Binder mutations against a Knr4/Smi1-like domain-containing protein

The binder covered a largely acidic surface of its target, a Knr4/Smi1-like domain-containing protein, where helices, strands and loops presented carboxylates among aromatic rings and an arginine. The starting design was a 63-residue minibinder that met this surface with two helices and the loop between them. All structures here were computed, and each change in binding is a prediction rather than a measurement.

Target sequence: MTMEEILKTLSEDNGAMIVRPASSKDLAQCQKDMAEIEMHPVPQGYIDFLREVNGFAWNGIEFFSTDQVTDPESNYTLLDIVTANEDFAEYNDDLPDCVLLGRADDDLYVYNTANSKYEVLDFTGHDVMEDYDTFDALFENVVSPRMITGDEE

Starting design: MTKEEYKRAKKEAKKELEAFIEKMKKKVGKNKNFRSDPELRKEYYEFQKKLRERLKEAEKRLQ

The predicted pose of the binder on its target:
Amino acid sequence: MTMEEILKTLSEDNGAMIVRPASSKDLAQCQKDMAEIEMHPVPQGYIDFLREVNGFAWNGIEFFSTDQVTDPESNYTLLDIVTANEDFAEYNDDLPDCVLLGRADDDLYVYNTANSKYEVLDFTGHDVMEDYDTFDALFENVVSPRMITGDEE
Amino acid sequence: MTKEEYKRAKKEAKKELEAFIEKMKKKVGKNKNFRSDPELRKEYYEFQKKLRERLKEAEKRLQ
Repeated sequence: MTMEEILKTLSEDNGAMIVRPASSKDLAQCQKDMAEIEMHPVPQGYIDFLREVNGFAWNGIEFFSTDQVTDPESNYTLLDIVTANEDFAEYNDDLPDCVLLGRADDDLYVYNTANSKYEVLDFTGHDVMEDYDTFDALFENVVSPRMITGDEE
Repeated sequence: MTKEEYKRAKKEAKKELEAFIEKMKKKVGKNKNFRSDPELRKEYYEFQKKLRERLKEAEKRLQ
């Protein structure tokens, strides 16, 4: 499924948090804040995502927003990307080239500035489980499998 | 340590993480995100780091 198809389908799901588009002011402030914590800038592919969806939470998958946001329907609070990366850098000092974009319970979703890839890392050894040339490809491949209800694989 | 013993250690670490996550979810309730609470988020990251360090040490013993 494409990202557009995924977002359309999940927009009808009571459990999905799909946050309003980021403004240019939100994005400029976010990049400024990332520089202030001495992190790499948010990659353009993720910036383009935030222009359409300024944060996503569904079925244990999170993609961080420019600002912390609480869904008034569910009271679920999504963390902002700057706070997430400040914590990430503190606890994952073996990944100095990575920008954290999202996570699941046992996975990290990063942009690796050393090779310009979007990566899915496992929590144990930070092994690269999958890599992609675009953020859209990462999003589609981590979200689509969970849209199939039934038995776990 | 054998390759089979290492694979078992990884599987056990995953089970420990899953149990820790379930405990955190129970603390905050069904609709809350424990990762948005600064103190619980810190506990979660410290737990993950401890598991990761344990597995890195085990990996050194594969030979």

Each variant was made by mutating the working design, meaning the best binder so far, and was compared with it.

Variant 1. Lys10Met changed a first-helix lysine that only grazed target Thr124 and Asp127. Predicted binding was weaker, and the mutation was dropped. The binder could not be placed reliably, so the cause is uncertain, though a positive charge near the aspartate may have been useful.

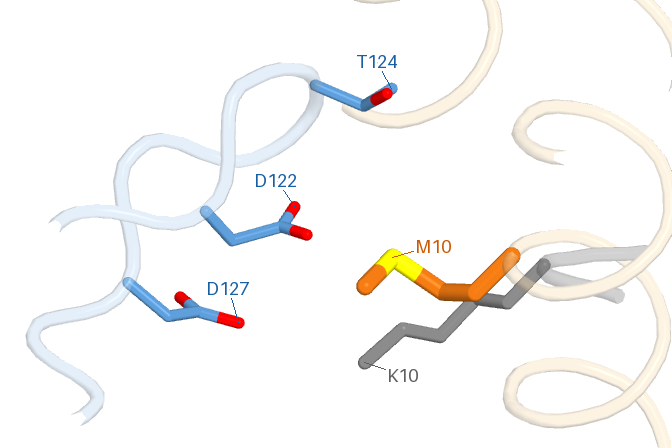
Lys10Met near target Asp122, Thr124 and Asp127, with the old side chain gray, the new one orange and target residues blue. Only one of the repeated predictions is pictured each time, with dashes for its possible hydrogen bonds; the text counts only contacts that most of the models share.

Variant 2. Lys32Glu reversed the charge of a loop residue in marginal contact with target Asn75. The variant scored about level with the working design and was not kept. Glutamate only brushed target Asn75 and Tyr76, probably too lightly for its charge to matter.

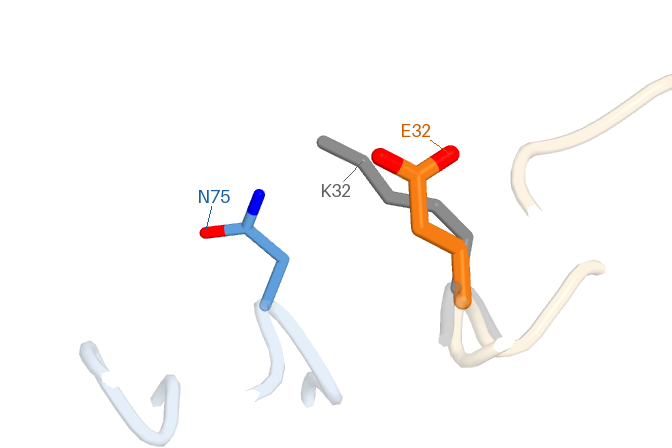
Lys32Glu beside target Asn75.

Variant 3. In Ala13Glu/Ile21Met/Glu46Arg, the first-helix alanine had skimmed target Phe123, the isoleucine had rested on Asp105, and the second-helix glutamate had lain against Tyr91. Predicted binding was essentially unchanged, and the working design stayed. Met21 and Arg46 kept the old partners, while Glu13 found no steady one. Binder Gln48 gained hydrogen bonds as Tyr44, Tyr45 and Arg52 lost some, changes that may have cancelled.

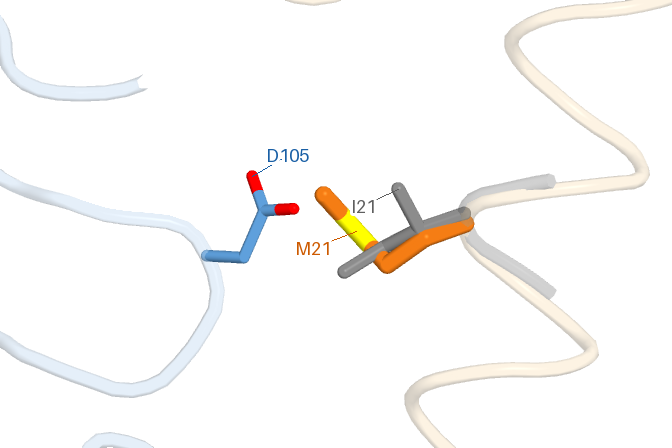
Ile21Met beside target Asp105.

Variant 4. Ile21Gln/Lys42Val/Arg52His replaced the isoleucine on target Asp105, a second-helix lysine at the edge of Tyr91, and a second-helix arginine hydrogen-bonded to Asn92, His126 and the backbones of Tyr91 and Phe123. Predicted binding was stronger, and all three mutations were carried forward. Gln21 added a hydrogen bond to the target's Asp105 backbone, which an isoleucine side chain cannot make. His52 bonded to target Asp94 and the Thr124 backbone and lay against His126, while Val42 stayed peripheral. The new polar contacts plausibly helped, but no mutation was tested alone.

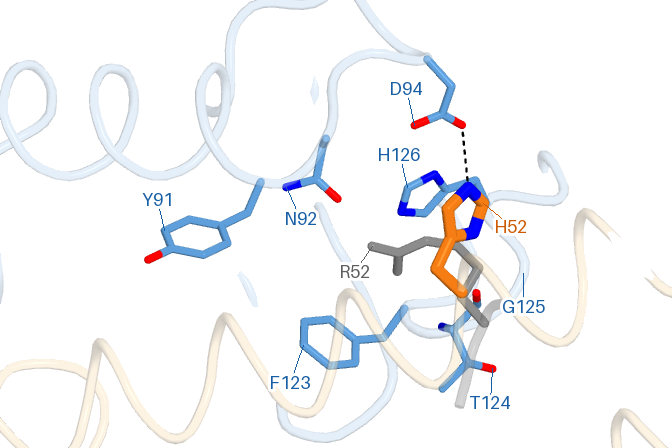
Arg52His among target Tyr91, Asn92, Asp94, Phe123, Thr124 and His126.

Variant 5. Glu46Lys reversed the charge of the side chain lying against target Tyr91. It made no appreciable difference to predicted binding and was set aside. Lysine leaned on the same ring, suggesting that this contact depended on the flexible carbon chain more than on its charged tip.

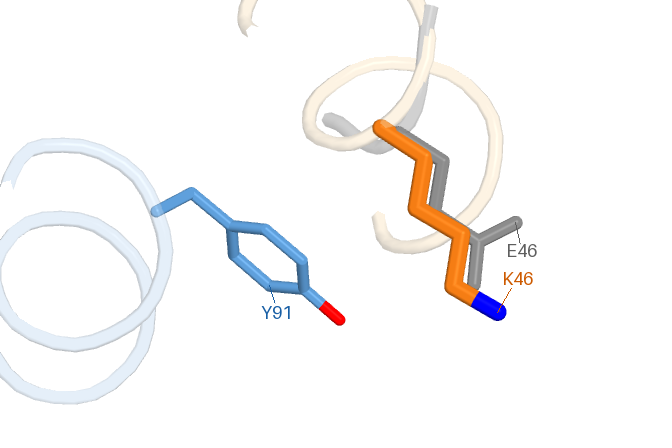
Glu46Lys beside target Tyr91.

Variant 6. Asn31Phe/Tyr45Ile/Gln48Met altered a loop residue near target Asn75 and two second-helix residues. Binder Tyr45 had contacted target Tyr91 and hydrogen-bonded to Asp87 and Arg103, while Gln48 had bonded to target His126 and the Phe123 backbone. The variant scored far below the working design and was discarded. Phe31 made only glancing contacts, and Ile45 and Met48 still touched the target but could not form those bonds. That loss is a likely cause, although the mutations' effects cannot be separated.

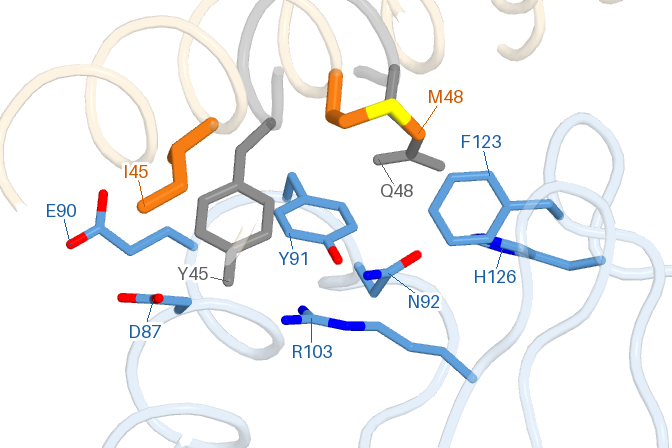
Tyr45Ile/Gln48Met with target Asp87, Glu90, Tyr91, Arg103, Phe123 and His126.

Variant 7. Glu46Tyr put an aromatic ring in place of the glutamate against target Tyr91. Predicted binding was far weaker, so glutamate stayed. No dependable model of the complex emerged. Since lysine had been tolerated, a bulky, rigid ring is a likelier problem than the loss of negative charge.

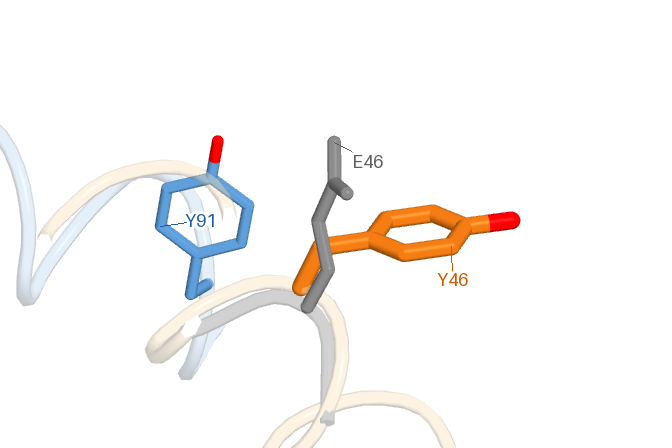
Glu46Tyr beside target Tyr91.

Variant 8. Leu17Trp enlarged a first-helix residue that rested on target Phe123. The variant scored about the same as the working design and was not adopted. Tryptophan kept that contact and added hydrogen bonds to target Asp106 and the Asp105 backbone. The contacts do not explain why these brought no gain.

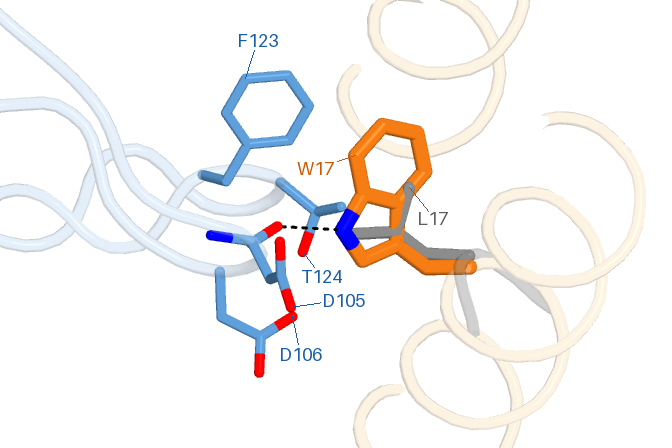
Leu17Trp with target Asp105, Asp106, Phe123 and Thr124.

Variant 9. Leu17Phe/Arg35Gln/Tyr45His changed the leucine on target Phe123, a loop arginine salt-bridged to target Glu62 and Asp105, and the tyrosine bonded to target Asp87 and Arg103. Predicted binding was much weaker, and none was kept. The binder's position was too uncertain to interpret. Removing the salt bridges while shortening the tyrosine could have been responsible.

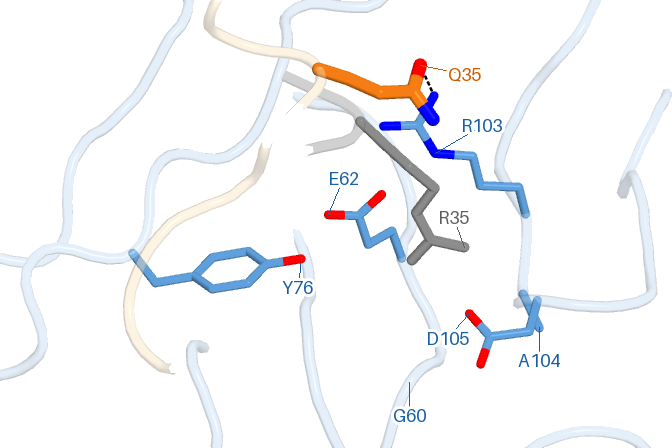
Arg35Gln near target Glu62, Tyr76, Arg103 and Asp105.

Variant 10. Gln48His exchanged the amide that bonded to target His126 and the Phe123 backbone for an imidazole ring. This single mutation scored far below the working design and was rejected. Modelling gave no trustworthy arrangement, but the stiffer ring may have been unable to fit where the amide reached the backbone.

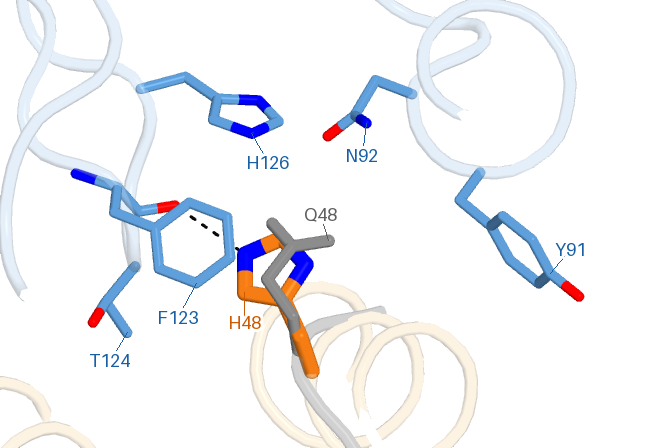
Gln48His among target Tyr91, Asn92, Phe123, Thr124 and His126.

Variant 11. Asn31Gln/Arg41Lys/Leu51Arg replaced the loop asparagine near target Asn75 and two second-helix residues: an arginine that lay on target Leu79 and paired with Asp87, and a leucine against target Thr124. Predicted binding was far weaker, and the working design stood. The complex could not be modelled with confidence. Lysine's shorter reach and a charge at a formerly nonpolar contact are both possible causes.

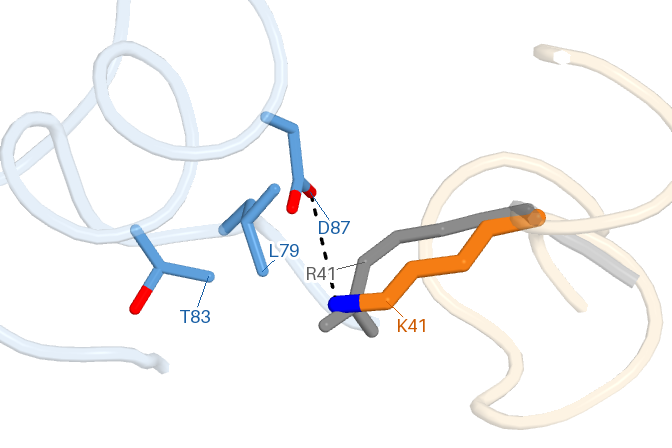
Arg41Lys with target Leu79, Thr83 and Asp87.

Variant 12. Lys10Tyr/Gln21Lys/Arg41Met changed a lysine now salt-bridged to target Asp127, the glutamine bonded to the Asp105 backbone, and the arginine paired with Asp87. The combination scored far below the working design and was dropped. No reliable placement was found. Losing the positive partners of two target aspartates was plausibly costly, though Lys21 may also have contributed.

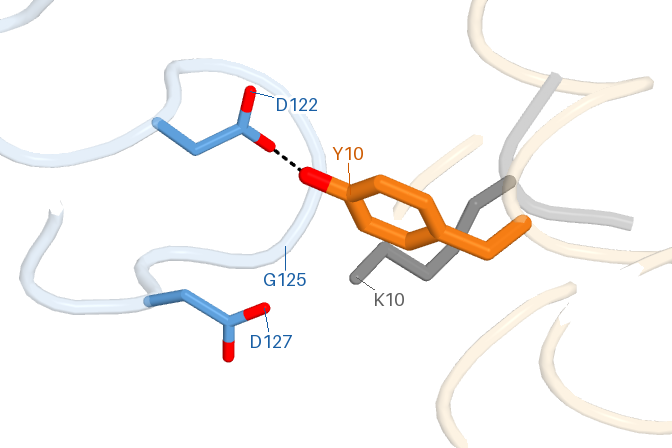
Lys10Tyr near target Asp122, Gly125 and Asp127.

Variant 13. Leu17Tyr/Glu46Gln/Lys56Tyr altered the residues against target Phe123 and Tyr91, plus a second-helix lysine just within reach of target Asp93 and Asp94. Much weaker predicted binding ruled it out. Tyr17 and Gln46 kept the old partners, while Tyr56 had no stable contact. Binder Tyr17 gained a hydrogen bond to the target's Asp105 backbone as Gln21 lost its own. These modest shifts do not account for so large a drop.

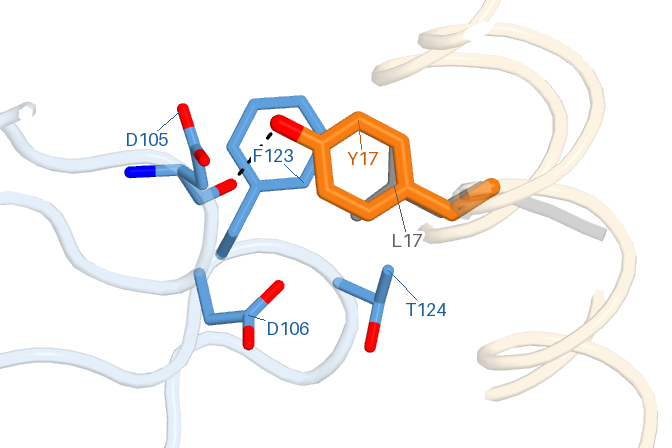
Leu17Tyr with target Asp105, Asp106, Phe123 and Thr124.

Variant 14. Arg35Leu removed the loop arginine that bridged target Glu62 and Asp105 while lying against the like-charged Arg103. Predicted binding was weaker, and arginine was retained. Leucine touched only target Arg103, and binder Asn33, Ser36 and Tyr45 lost hydrogen bonds. It apparently offered too little new packing to repay the polar contacts given up.

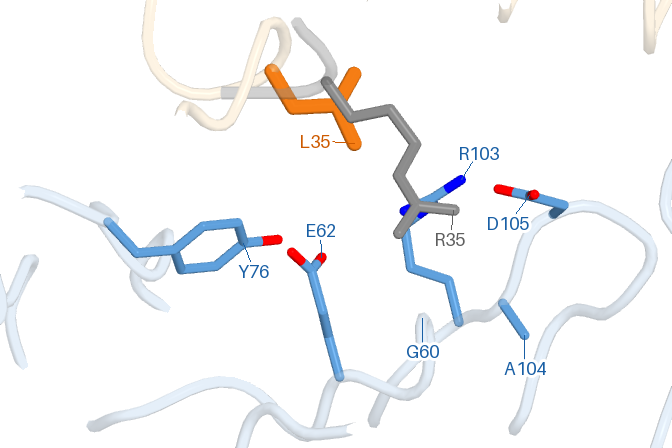
Arg35Leu near target Glu62, Tyr76, Arg103 and Asp105.

Variant 15. Glu18Leu replaced a first-helix glutamate close to target Asp106. The variant scored above the working design and took its place. Leucine hardly reached target Asp105, and binder Gln48 lost its bond to target His126, so the gain probably came from relieving repulsion between carboxylates.

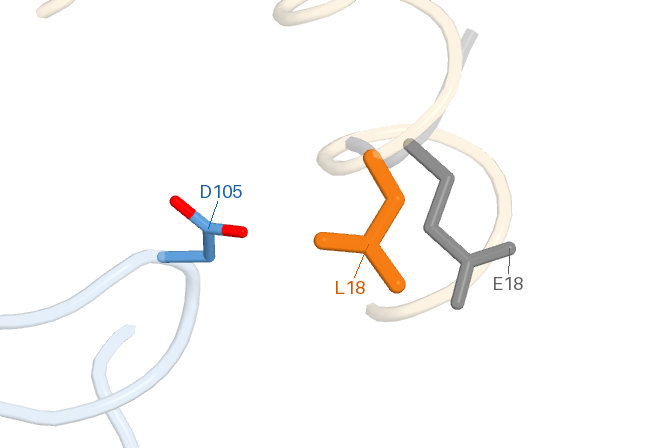
Glu18Leu beside target Asp105.

Variant 16. Arg35Lys substituted another positive side chain for the arginine paired with target Glu62 and Asp105. Predicted binding held about steady, and the working design was unchanged. Lysine lost the bridge to Glu62 but kept the one to Asp105 and the contact with target Arg103, which seemed sufficient.

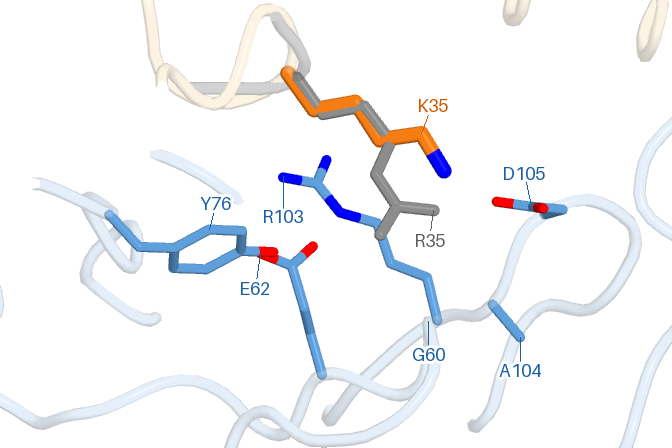
Arg35Lys near target Glu62, Tyr76, Arg103 and Asp105.

Variant 17. Gln48Asn shortened by one carbon the side chain bonded to the target's Phe123 backbone. Predicted binding was stronger, and the mutation was kept. Asparagine preserved that bond and added one to target Thr124, while binder Tyr44 bonded to the Asp105 backbone and binder Tyr45 reached Phe123 but lost its bond to Asp87. The shorter amide may have let the helix settle more closely.

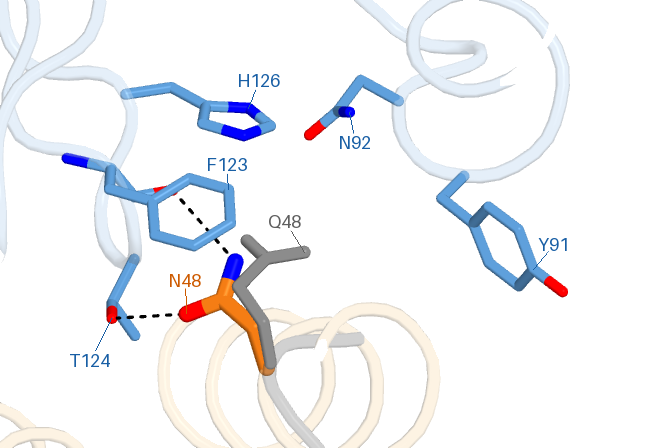
Gln48Asn among target Tyr91, Asn92, Phe123, Thr124 and His126.

Variant 18. Tyr44Asp/Tyr45Ala/Lys49Arg changed three second-helix residues. Both tyrosines had touched target Phe123, the first also bonding to the Asp105 backbone and the second to Arg103, and the lysine had rested on Tyr91. The variant scored far below the working design and was discarded. Asp44 made no lasting contact, Ala45 reached only target Tyr91, and Arg49 stayed on that ring. Lost aromatic packing and an added acid near an acidic surface are likely explanations, though neither was isolated.

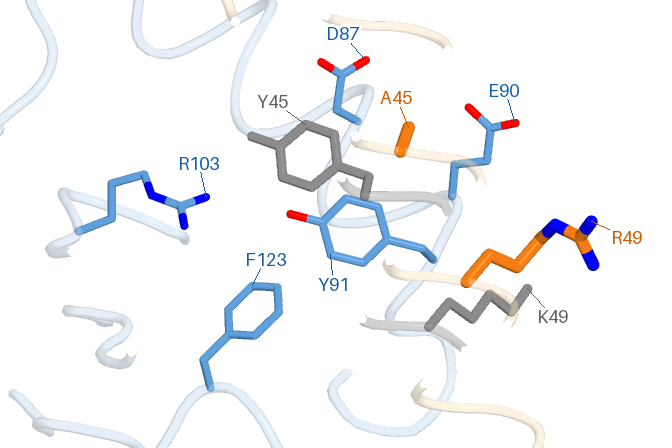
Tyr45Ala/Lys49Arg with target Asp87, Glu90, Tyr91, Arg103 and Phe123.

Variant 19. Lys32Glu/Arg35Phe/Ser36Ala altered the loop, where the lysine had grazed target Asn75, the arginine had paired with Glu62 beside Arg103, and the serine had bonded to the Thr77 backbone. Predicted binding was stronger, and all three were carried forward. Phe35 nestled against target Phe64, Leu79 and Arg103, with Glu32 on Asn75 and Ala36 on Thr77. Binder Gln21 now bonded to the side chains of target Arg103 and Asp105. The phenyl ring reached nonpolar surface that leucine had missed, which may explain the gain. Lys32Glu alone had been neutral earlier, but Arg35Phe and Ser36Ala were never separated.

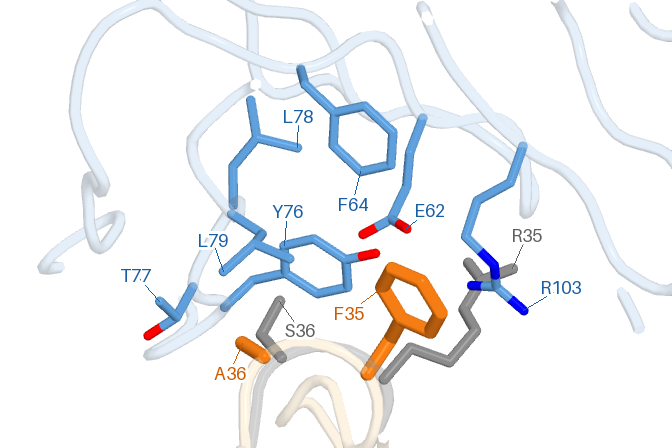
Arg35Phe/Ser36Ala with target Glu62, Phe64, Thr77, Leu79 and Arg103.

Variant 19 was the best design overall. It carried Glu18Leu/Ile21Gln/Lys32Glu/Arg35Phe/Ser36Ala/Lys42Val/Gln48Asn/Arg52His, its interface was modelled with confidence, and its predicted binding was far stronger than that of the starting design.

Final design: MTKEEYKRAKKEAKKELLAFQEKMKKKVGKNENFFADPELRVEYYEFNKKLHERLKEAEKRLQ

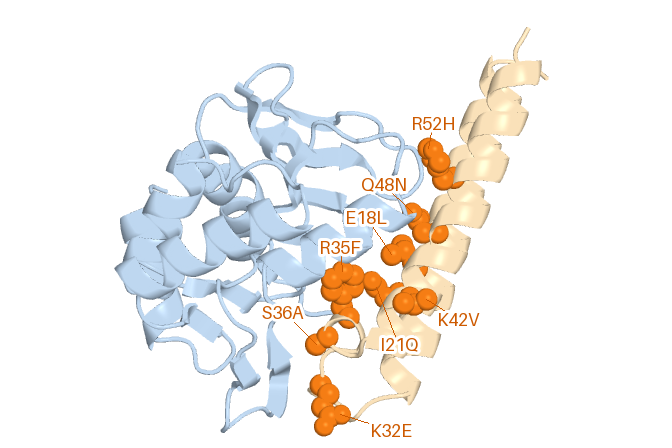
The final complex, with the target pale blue, the binder pale orange and side chains that differ from the start as orange spheres.

The predictions favored an interface centred on the binder's second helix. There, Arg41 paired with target Asp87, and Tyr44 and Tyr45 covered target Phe123, the latter also meeting Phe88 and Tyr91. Every variant that replaced any of these three scored far below the working design, although each carried several mutations. Binder position 48 did best with a short amide that could bond to target Thr124 and the Phe123 backbone. His52, adopted as part of a group, supplied a polar ring near target Asp94 and His126.

On the first helix, the predictions favored lysines at 10 and 14 facing target Asp127 and Asp122, an uncharged residue at 18 and, with less direct support, a hydrogen-bonding glutamine at 21. In the loop, the unmutated Asn33 bonded to target Glu62, Tyr76 and Thr77. Position 35 suited either a positive side chain for the nearby acids or, in the best combination, a phenyl ring reaching target Phe64 and Leu79.

The single mutations argued against glutamate at binder position 18, methionine at 10, leucine at 35, tyrosine at 46 and histidine at 48. Reversing the charge at 32 or 46, or enlarging 17 to tryptophan, brought no predicted benefit alone.